Designing a minibinder against a Gemella GrdX family protein

The site on this GrdX family protein from Gemella posed a problem of mixed chemistry. Hydrophobic side chains lay among aspartates along a helix, with lysines and a glutamate in the loops nearby, so a binder had to cover greasy surface while accommodating charges of both signs. All structures and binding outcomes described here came from computational prediction, not from measurement.

Target sequence: MKLITNNPRFSKEKFKDIEVEYHDIDYLEVLKKVRDYVHENWEVVTHPLYGSVKPNETIYRSVVIKESTDLDVASINLISEAVGTFEKFRKNKEVPHWTDRVKDDFSVIDHDLLSNAIKRIL

Starting binder, a helical design of 81 residues: HLSDRELIERAAEIILRIVPPEDRESVARMLDAYVGNLELAFNYLRIQLAILEANAEEYSEEDQALMAEARRLLEEYAARQ

Modelled complex:
């Protein structure tokens, strides 16, 4: 399995049976990388919009994916909806100019949410 | 004199009162998940308060005063750590 993430809190972290793929990229680019993997026969394991914060609020996104033998139609639909939802939220409202402290808070919560999701998978 | 836990719980009550109705269940579930971890609850409450403050003009003067009180409680907690 892989964790596709722009959250720097994962950049040096290792998990059993999960390869961390960290990129210093924006939220939408994380979703687009996941979409590219889905078209190469990967499945989405964690919901791409998982969490209690909206796409126009957070700057971080982390998604767990796993290899599949075939194209997974459910994952195609899920990532397409996630990109569409992202675009709707960002069209209507810009992300606030967060201070570094607030950005760090978002990274902590994203890291906790995905670390707990990973524990449930493994 | 409020304990560390009471500062966080009181800030959480205020924030839950002013977050949009459509977000209340989700915010409440996150706070419930963090009931055993004051530091994560604090980080999460700081996120939610920052979101409210960024949109303060959409809220009543009463709700903006509640934002200020929640900010005071969280700053007191942080000062004790």

In the starting model, the binder's second and third helices faced the target. Each round tested a mutation in the binder against the parent sequence, meaning the best design up to that point.

Round 1 tested M30L in the second helix, where Met30 rested against target Leu113. Following the mutation, the binder was predicted to bind about as strongly as before. Leu30 kept that contact, suggesting that either hydrophobic side chain could cover the spot. The parent sequence retained Met30.

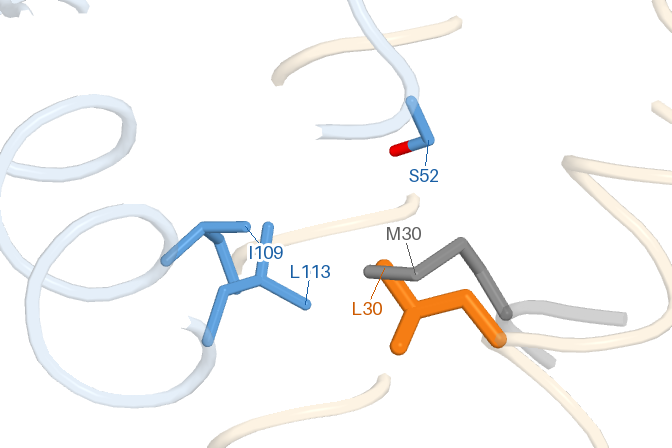
M30L beside target Ser52, Ile109 and Leu113, with the old side chain in gray, the new one in orange and target residues in blue. Each close-up shows one of several predicted models, with close polar atoms joined by dashes; some don't hold up in repeat predictions, and the text doesn't count them.

Round 2 tested I51M in the third helix, where Ile51 packed against target Glu57, Trp98 and Phe106. With I51M, the modelled complex seemed far more loosely bound. No reliable binding arrangement emerged, so new contacts could not be assigned. Methionine is also hydrophobic, which suggested that the compact, branched shape of isoleucine mattered. Ile51 stayed.

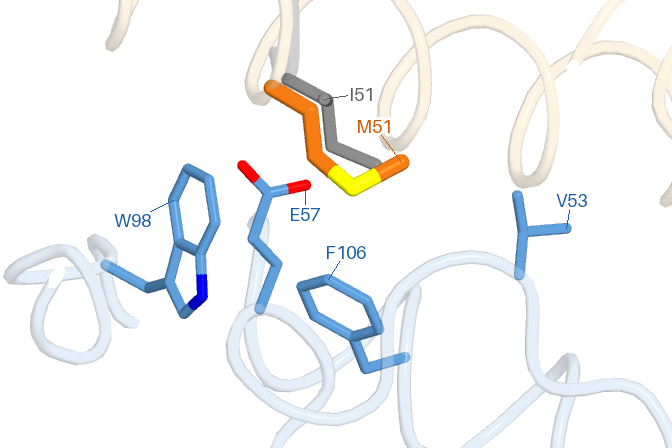
I51M with target Val53, Glu57, Trp98 and Phe106.

Round 3 tested Y34K. Binder Tyr34 lay against target Ile109 and Asp112 and hydrogen-bonded to the aspartate. Versus the parent sequence, Y34K was predicted to bind far worse, and it could not be placed on the target with confidence. Lysine might in principle pair with the aspartate, but it probably could not replace a ring that covered hydrophobic surface while presenting a hydroxyl. The mutation was dropped.

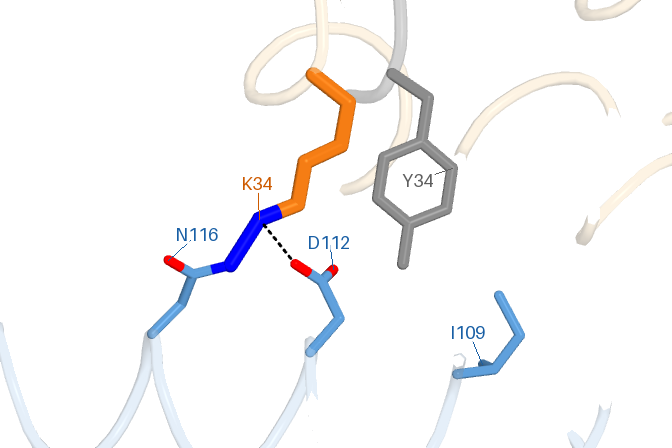
Y34K with target Ile109, Asp112 and Asn116.

Round 4 tested A54W, replacing a small third-helix residue that touched target Pro96 and Trp98. Following A54W, predicted binding was about as strong as before. The tryptophan kept those contacts and also reached target Asn56 and Lys93, but binder Glu58 lost its salt bridge to Lys93. The gain and loss may have cancelled, and Ala54 remained.

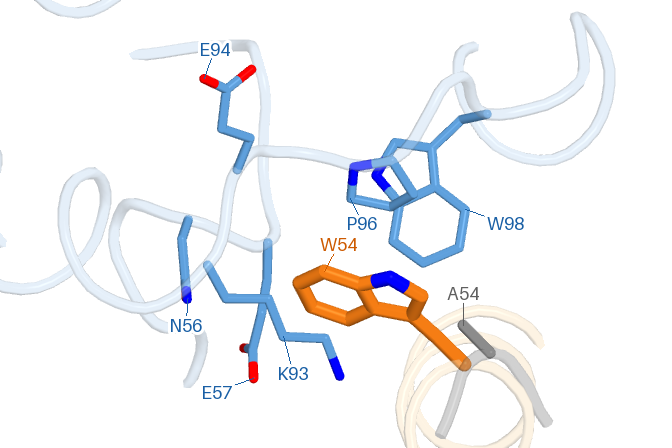
A54W with target Asn56, Glu57, Lys93, Glu94, Pro96 and Trp98.

Round 5 tested N43H in the third helix, where Asn43 only grazed target Asp105, Val108 and Ile109. With N43H, the modelled complex seemed far more tightly bound. His43 hydrogen-bonded to Asp105 and packed against Val108 and Ile109. The ring appeared to fill space that asparagine had left loosely occupied, with a polar edge suited to the nearby acid. This variant became the parent sequence.

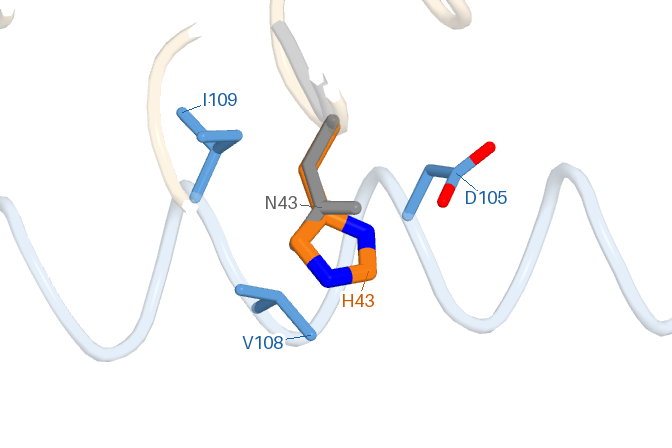
N43H with target Asp105, Val108 and Ile109.

Round 6 tested E9D in the first helix, where Glu9 had no consistent contact with the target. Versus the parent sequence, E9D was expected to bind about equally well. Asp9 made no such contact either, and shortening an acid away from the interface probably changed little. Glu9 was kept.

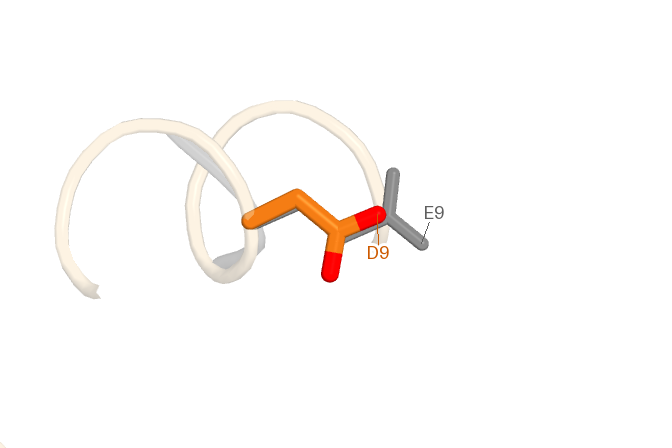
E9D, with no target residue near enough to be drawn.

Round 7 tested S26G in the second helix, where Ser26 brushed target Ser52. Following S26G, the binder was predicted to hold the target about as strongly as before. Glycine made similarly marginal contact, implying that the serine side chain had contributed little. The parent sequence was unchanged.

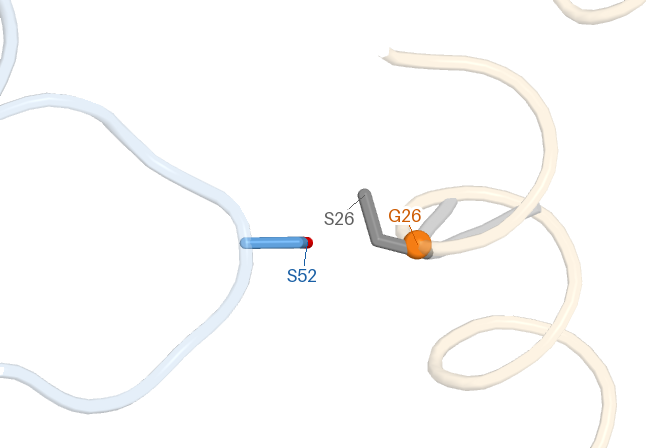
S26G with target Ser52.

Round 8 tested I47R. Binder Ile47 sat midway along the third helix, against target Asp105, Phe106 and Ile109. With I47R, the complex seemed far more loosely bound in the prediction, which yielded no dependable placement. Despite the neighboring aspartate, a long, charged side chain was probably too costly to bury against phenylalanine and isoleucine. Ile47 was retained.

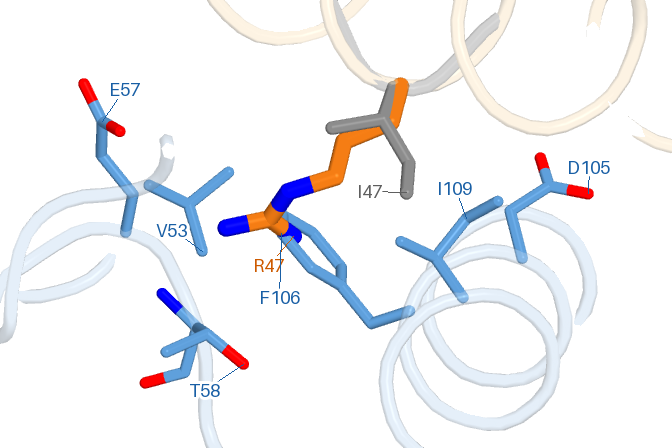
I47R laid onto the earlier design's pose, with target Val53, Glu57, Thr58, Asp105, Phe106 and Ile109.

Round 9 tested the charge reversal R46E. Binder Arg46 touched target Asp105 and Arg101, forming a salt bridge with the former while sitting near the like charge of the latter. Versus the parent sequence, R46E was computed to bind about equally well. Glu46 bridged to Arg101 and now lay against the like-charged Asp105. Either charge thus met both attraction and repulsion, which likely explained the tie. Arg46 stayed.

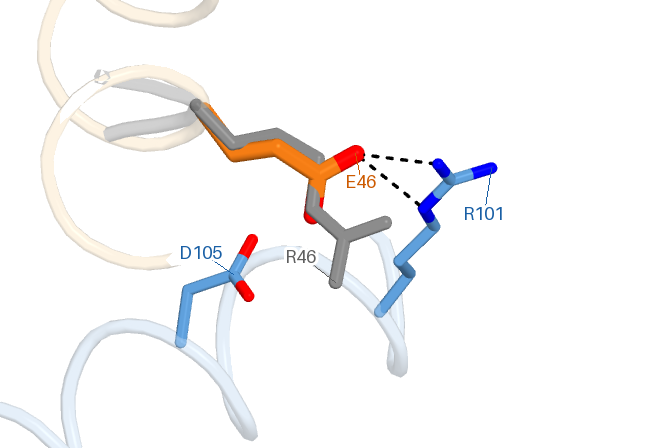
R46E with target Arg101 and Asp105.

Round 10 tested D23L in the second helix, where Asp23 formed a salt bridge with target Lys54. Following D23L, the binder was predicted to bind more weakly. Leu23 found no lasting contact with the target, so the charge pair seemed to have been lost with nothing gained in exchange. The mutation was not kept.

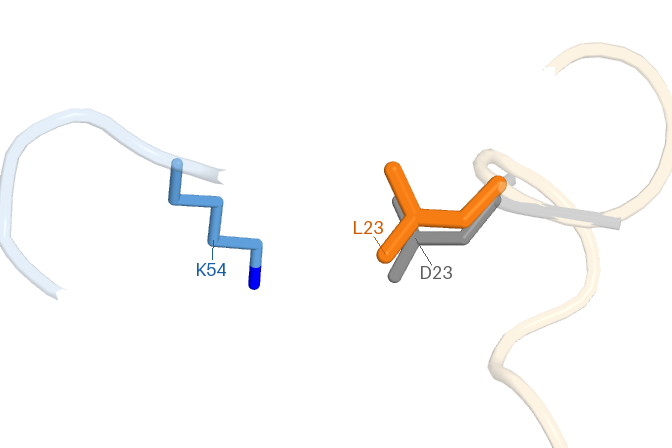
D23L with target Lys54.

Round 11 tested I15V in the first helix, where Ile15 did not consistently touch the target. With I15V, the modelled complex seemed about as tightly bound. Val15 also stayed clear of the interface, and the binder apparently tolerated the smaller side chain. The parent sequence kept Ile15.

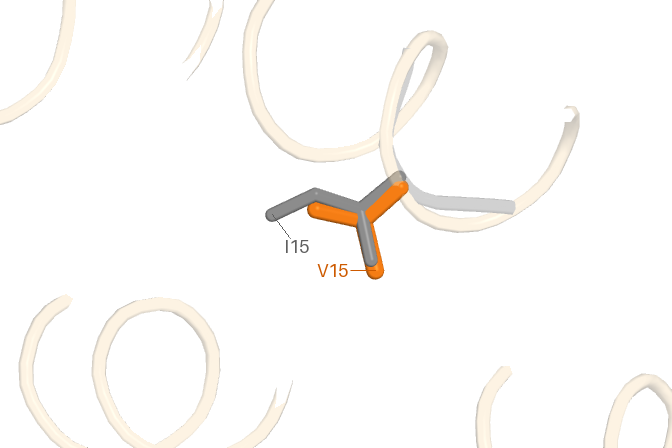
I15V, with no target residue within drawing range.

Round 12 tested A50I in the third helix, where Ala50 nestled against target Trp98 and Val102. Versus the parent sequence, A50I was predicted to bind far worse. Ile50 touched the same residues, but binder Arg46 no longer packed against target Asp105, and binder Ala54 lost target Pro96 and Trp98. The added bulk probably propped the helix away from the surface. Ala50 remained.

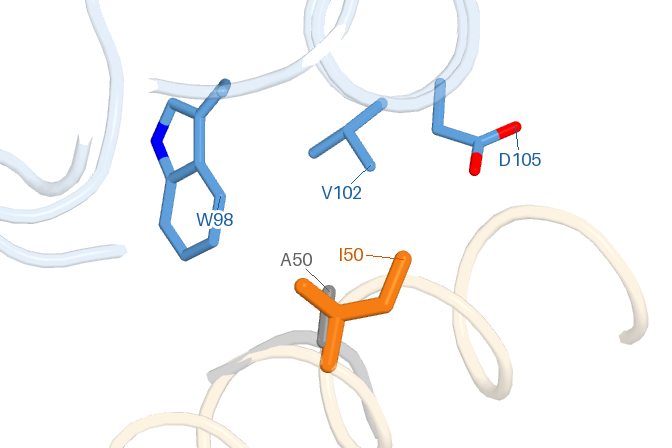
A50I with target Trp98, Val102 and Asp105.

Round 13 tested L40Y in the third helix, where Leu40 leaned on target Asp112. Following L40Y, predicted binding was weaker. Tyr40 kept that contact and added target Val108, while the distant salt bridge between binder Glu58 and target Lys93 disappeared. The larger ring may have altered how the helix sat, although the local contacts did not explain the decline. Leu40 was kept.

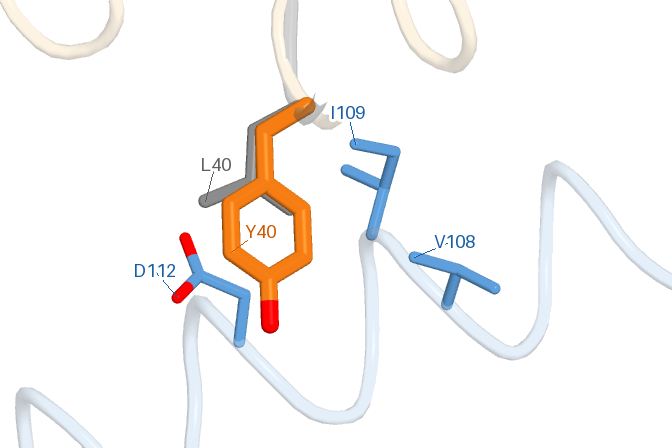
L40Y with target Val108, Ile109 and Asp112.

Round 14 tested H43L. Binder His43 hydrogen-bonded to target Asp105 and lay against Val108 and Ile109. With H43L, the modelled complex seemed about as tightly bound. Leu43 packed only against Val108. Binder Tyr44 gained packing with target Ser52, while binder Leu40 and Arg46 lost theirs with target Asp112 and Asp105, respectively. The histidine's hydrogen bond therefore looked dispensable, and filling the space may have mattered more. His43 stayed in the parent sequence.

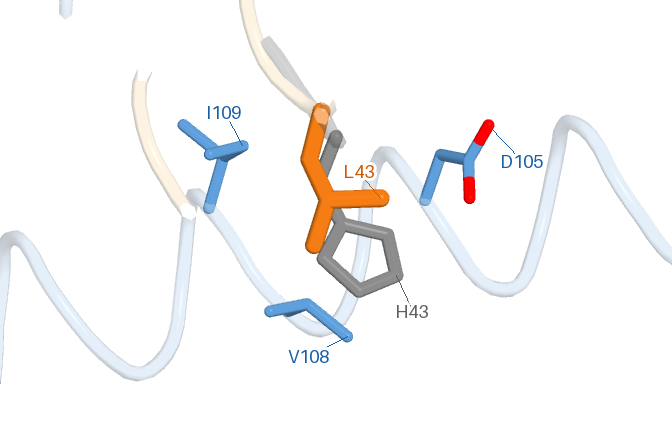
H43L with target Asp105, Val108 and Ile109.

Round 15 tested Q48F in the third helix, where Gln48 made only glancing contact with target Ser52 and Val53. Versus the parent sequence, Q48F was expected to bind far worse. Phe48 had no stable target contact, and losses spread across the interface: binder Met30 left target Leu113, binder Tyr34 left target Ile109, and binder Glu58 lost its bridge to target Lys93. The ring may have disturbed the arrangement of the binder's helices. Gln48 was retained.

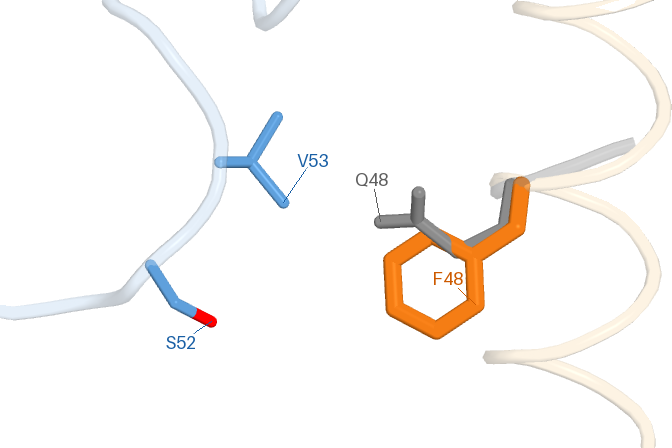
Q48F with target Ser52 and Val53.

Round 16 tested H43F, again replacing the histidine that bonded to target Asp105 and covered Val108 and Ile109. Following H43F, the binder was predicted to bind more weakly. Phe43 touched all of these residues but made no hydrogen bond, and binder Arg46 lost its packing against Asp105. Since leucine had managed without that bond, a likelier cause was a larger, nonpolar ring crowding the aspartate. His43 remained.

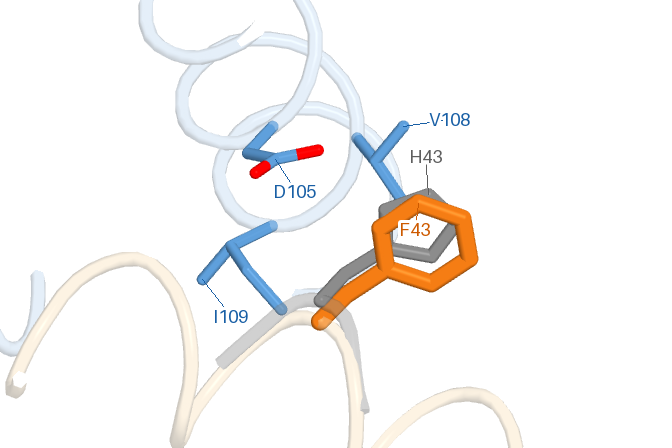
H43F with target Asp105, Val108 and Ile109.

Round 17 tested I51D. In the current parent sequence, Ile51 packed against target Glu57 and Trp98. With I51D, the modelled complex seemed far more loosely bound. The binder shifted, and Asp51 formed a salt bridge with target Arg101. Packing was lost between binder Tyr34 and target Asp112, binder Ala50 and target Trp98, and binder Ala54 and target Pro96. An acid probably fitted poorly beside a glutamate and an aromatic ring. Together with the methionine result, this suggested a need for both hydrophobicity and the right shape. Ile51 stayed.

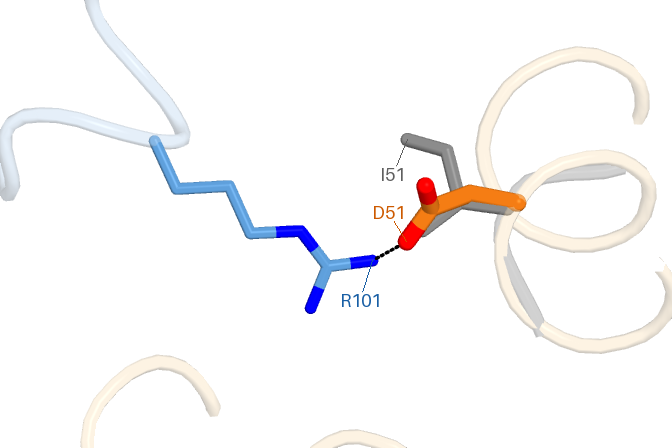
I51D with target Arg101, showing the old binder laid onto the new pose.

Round 18 tested S26R, at the binder serine that just skimmed target Ser52. Versus the parent sequence, S26R was predicted to bind better. Arg26 packed against Ser52 and hydrogen-bonded to its backbone, and binder Tyr44 also gained packing there. Arginine's length and hydrogen-bond donors apparently let it engage a loop that serine and glycine had scarcely reached. This variant became the parent sequence.

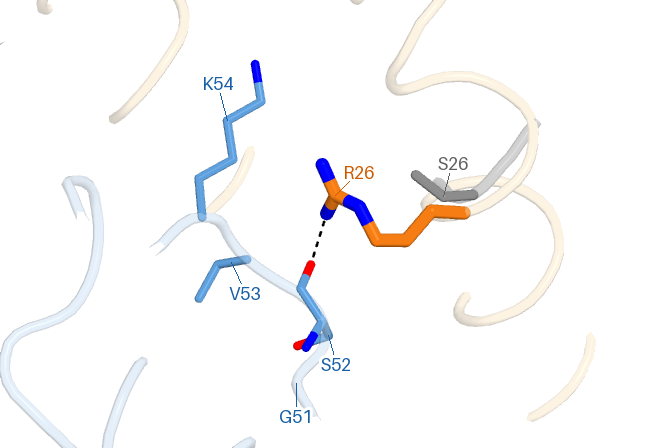
S26R with target Gly51, Ser52, Val53 and Lys54.

Round 19 tested R26A, removing the side chain that lay against target Ser52 and bonded to its backbone. Following R26A, predicted binding was weaker. Ala26 hardly reached Ser52, and binder Met30 and Tyr44 lost their packing against it, though Tyr44 gained a hydrogen bond there. Like the other small residues tried here, alanine seemed too short to hold the loop. Arg26 was kept.

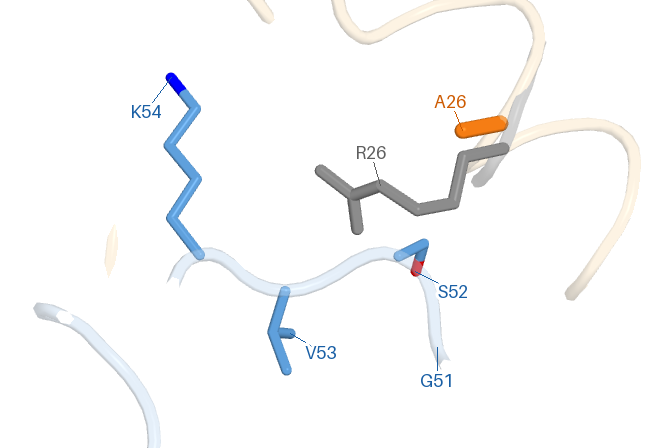
R26A with target Gly51, Ser52, Val53 and Lys54.

The best design overall carried S26R/N43H. Its interface was modelled with confidence, and it was predicted to bind far better than the starting design.

Final sequence: HLSDRELIERAAEIILRIVPPEDRERVARMLDAYVGNLELAFHYLRIQLAILEANAEEYSEEDQALMAEARRLLEEYAARQ

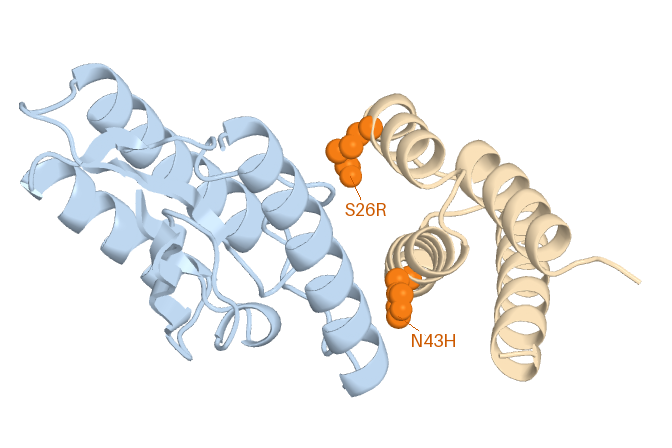
The whole final complex, with the target in pale blue, the binder in pale orange and the side chains that differ from the start as orange spheres.

The predictions favored an interface built on closely fitting binder residues: branched, hydrophobic Ile47 and Ile51 over the target surface around Trp98, Phe106 and Ile109, small Ala50 against target Trp98 and Val102, and aromatic Tyr34 at target Ile109 and Asp112. Beside target Val108, they favored a medium-sized side chain at binder position 43, with histidine and leucine about equal. At the target loop, they favored a long hydrogen-bond donor, Arg26, reaching the Ser52 backbone, and an acid, Asp23, facing Lys54.

Binder positions 9, 15, 30, 46 and 54 tolerated the substitutions tried, without predicted gain. The predictions disfavored charged residues at binder positions 34, 47 and 51, methionine at 51, a nonpolar replacement for Asp23, added bulk at 50, and large aromatic rings at 40, 43 and 48.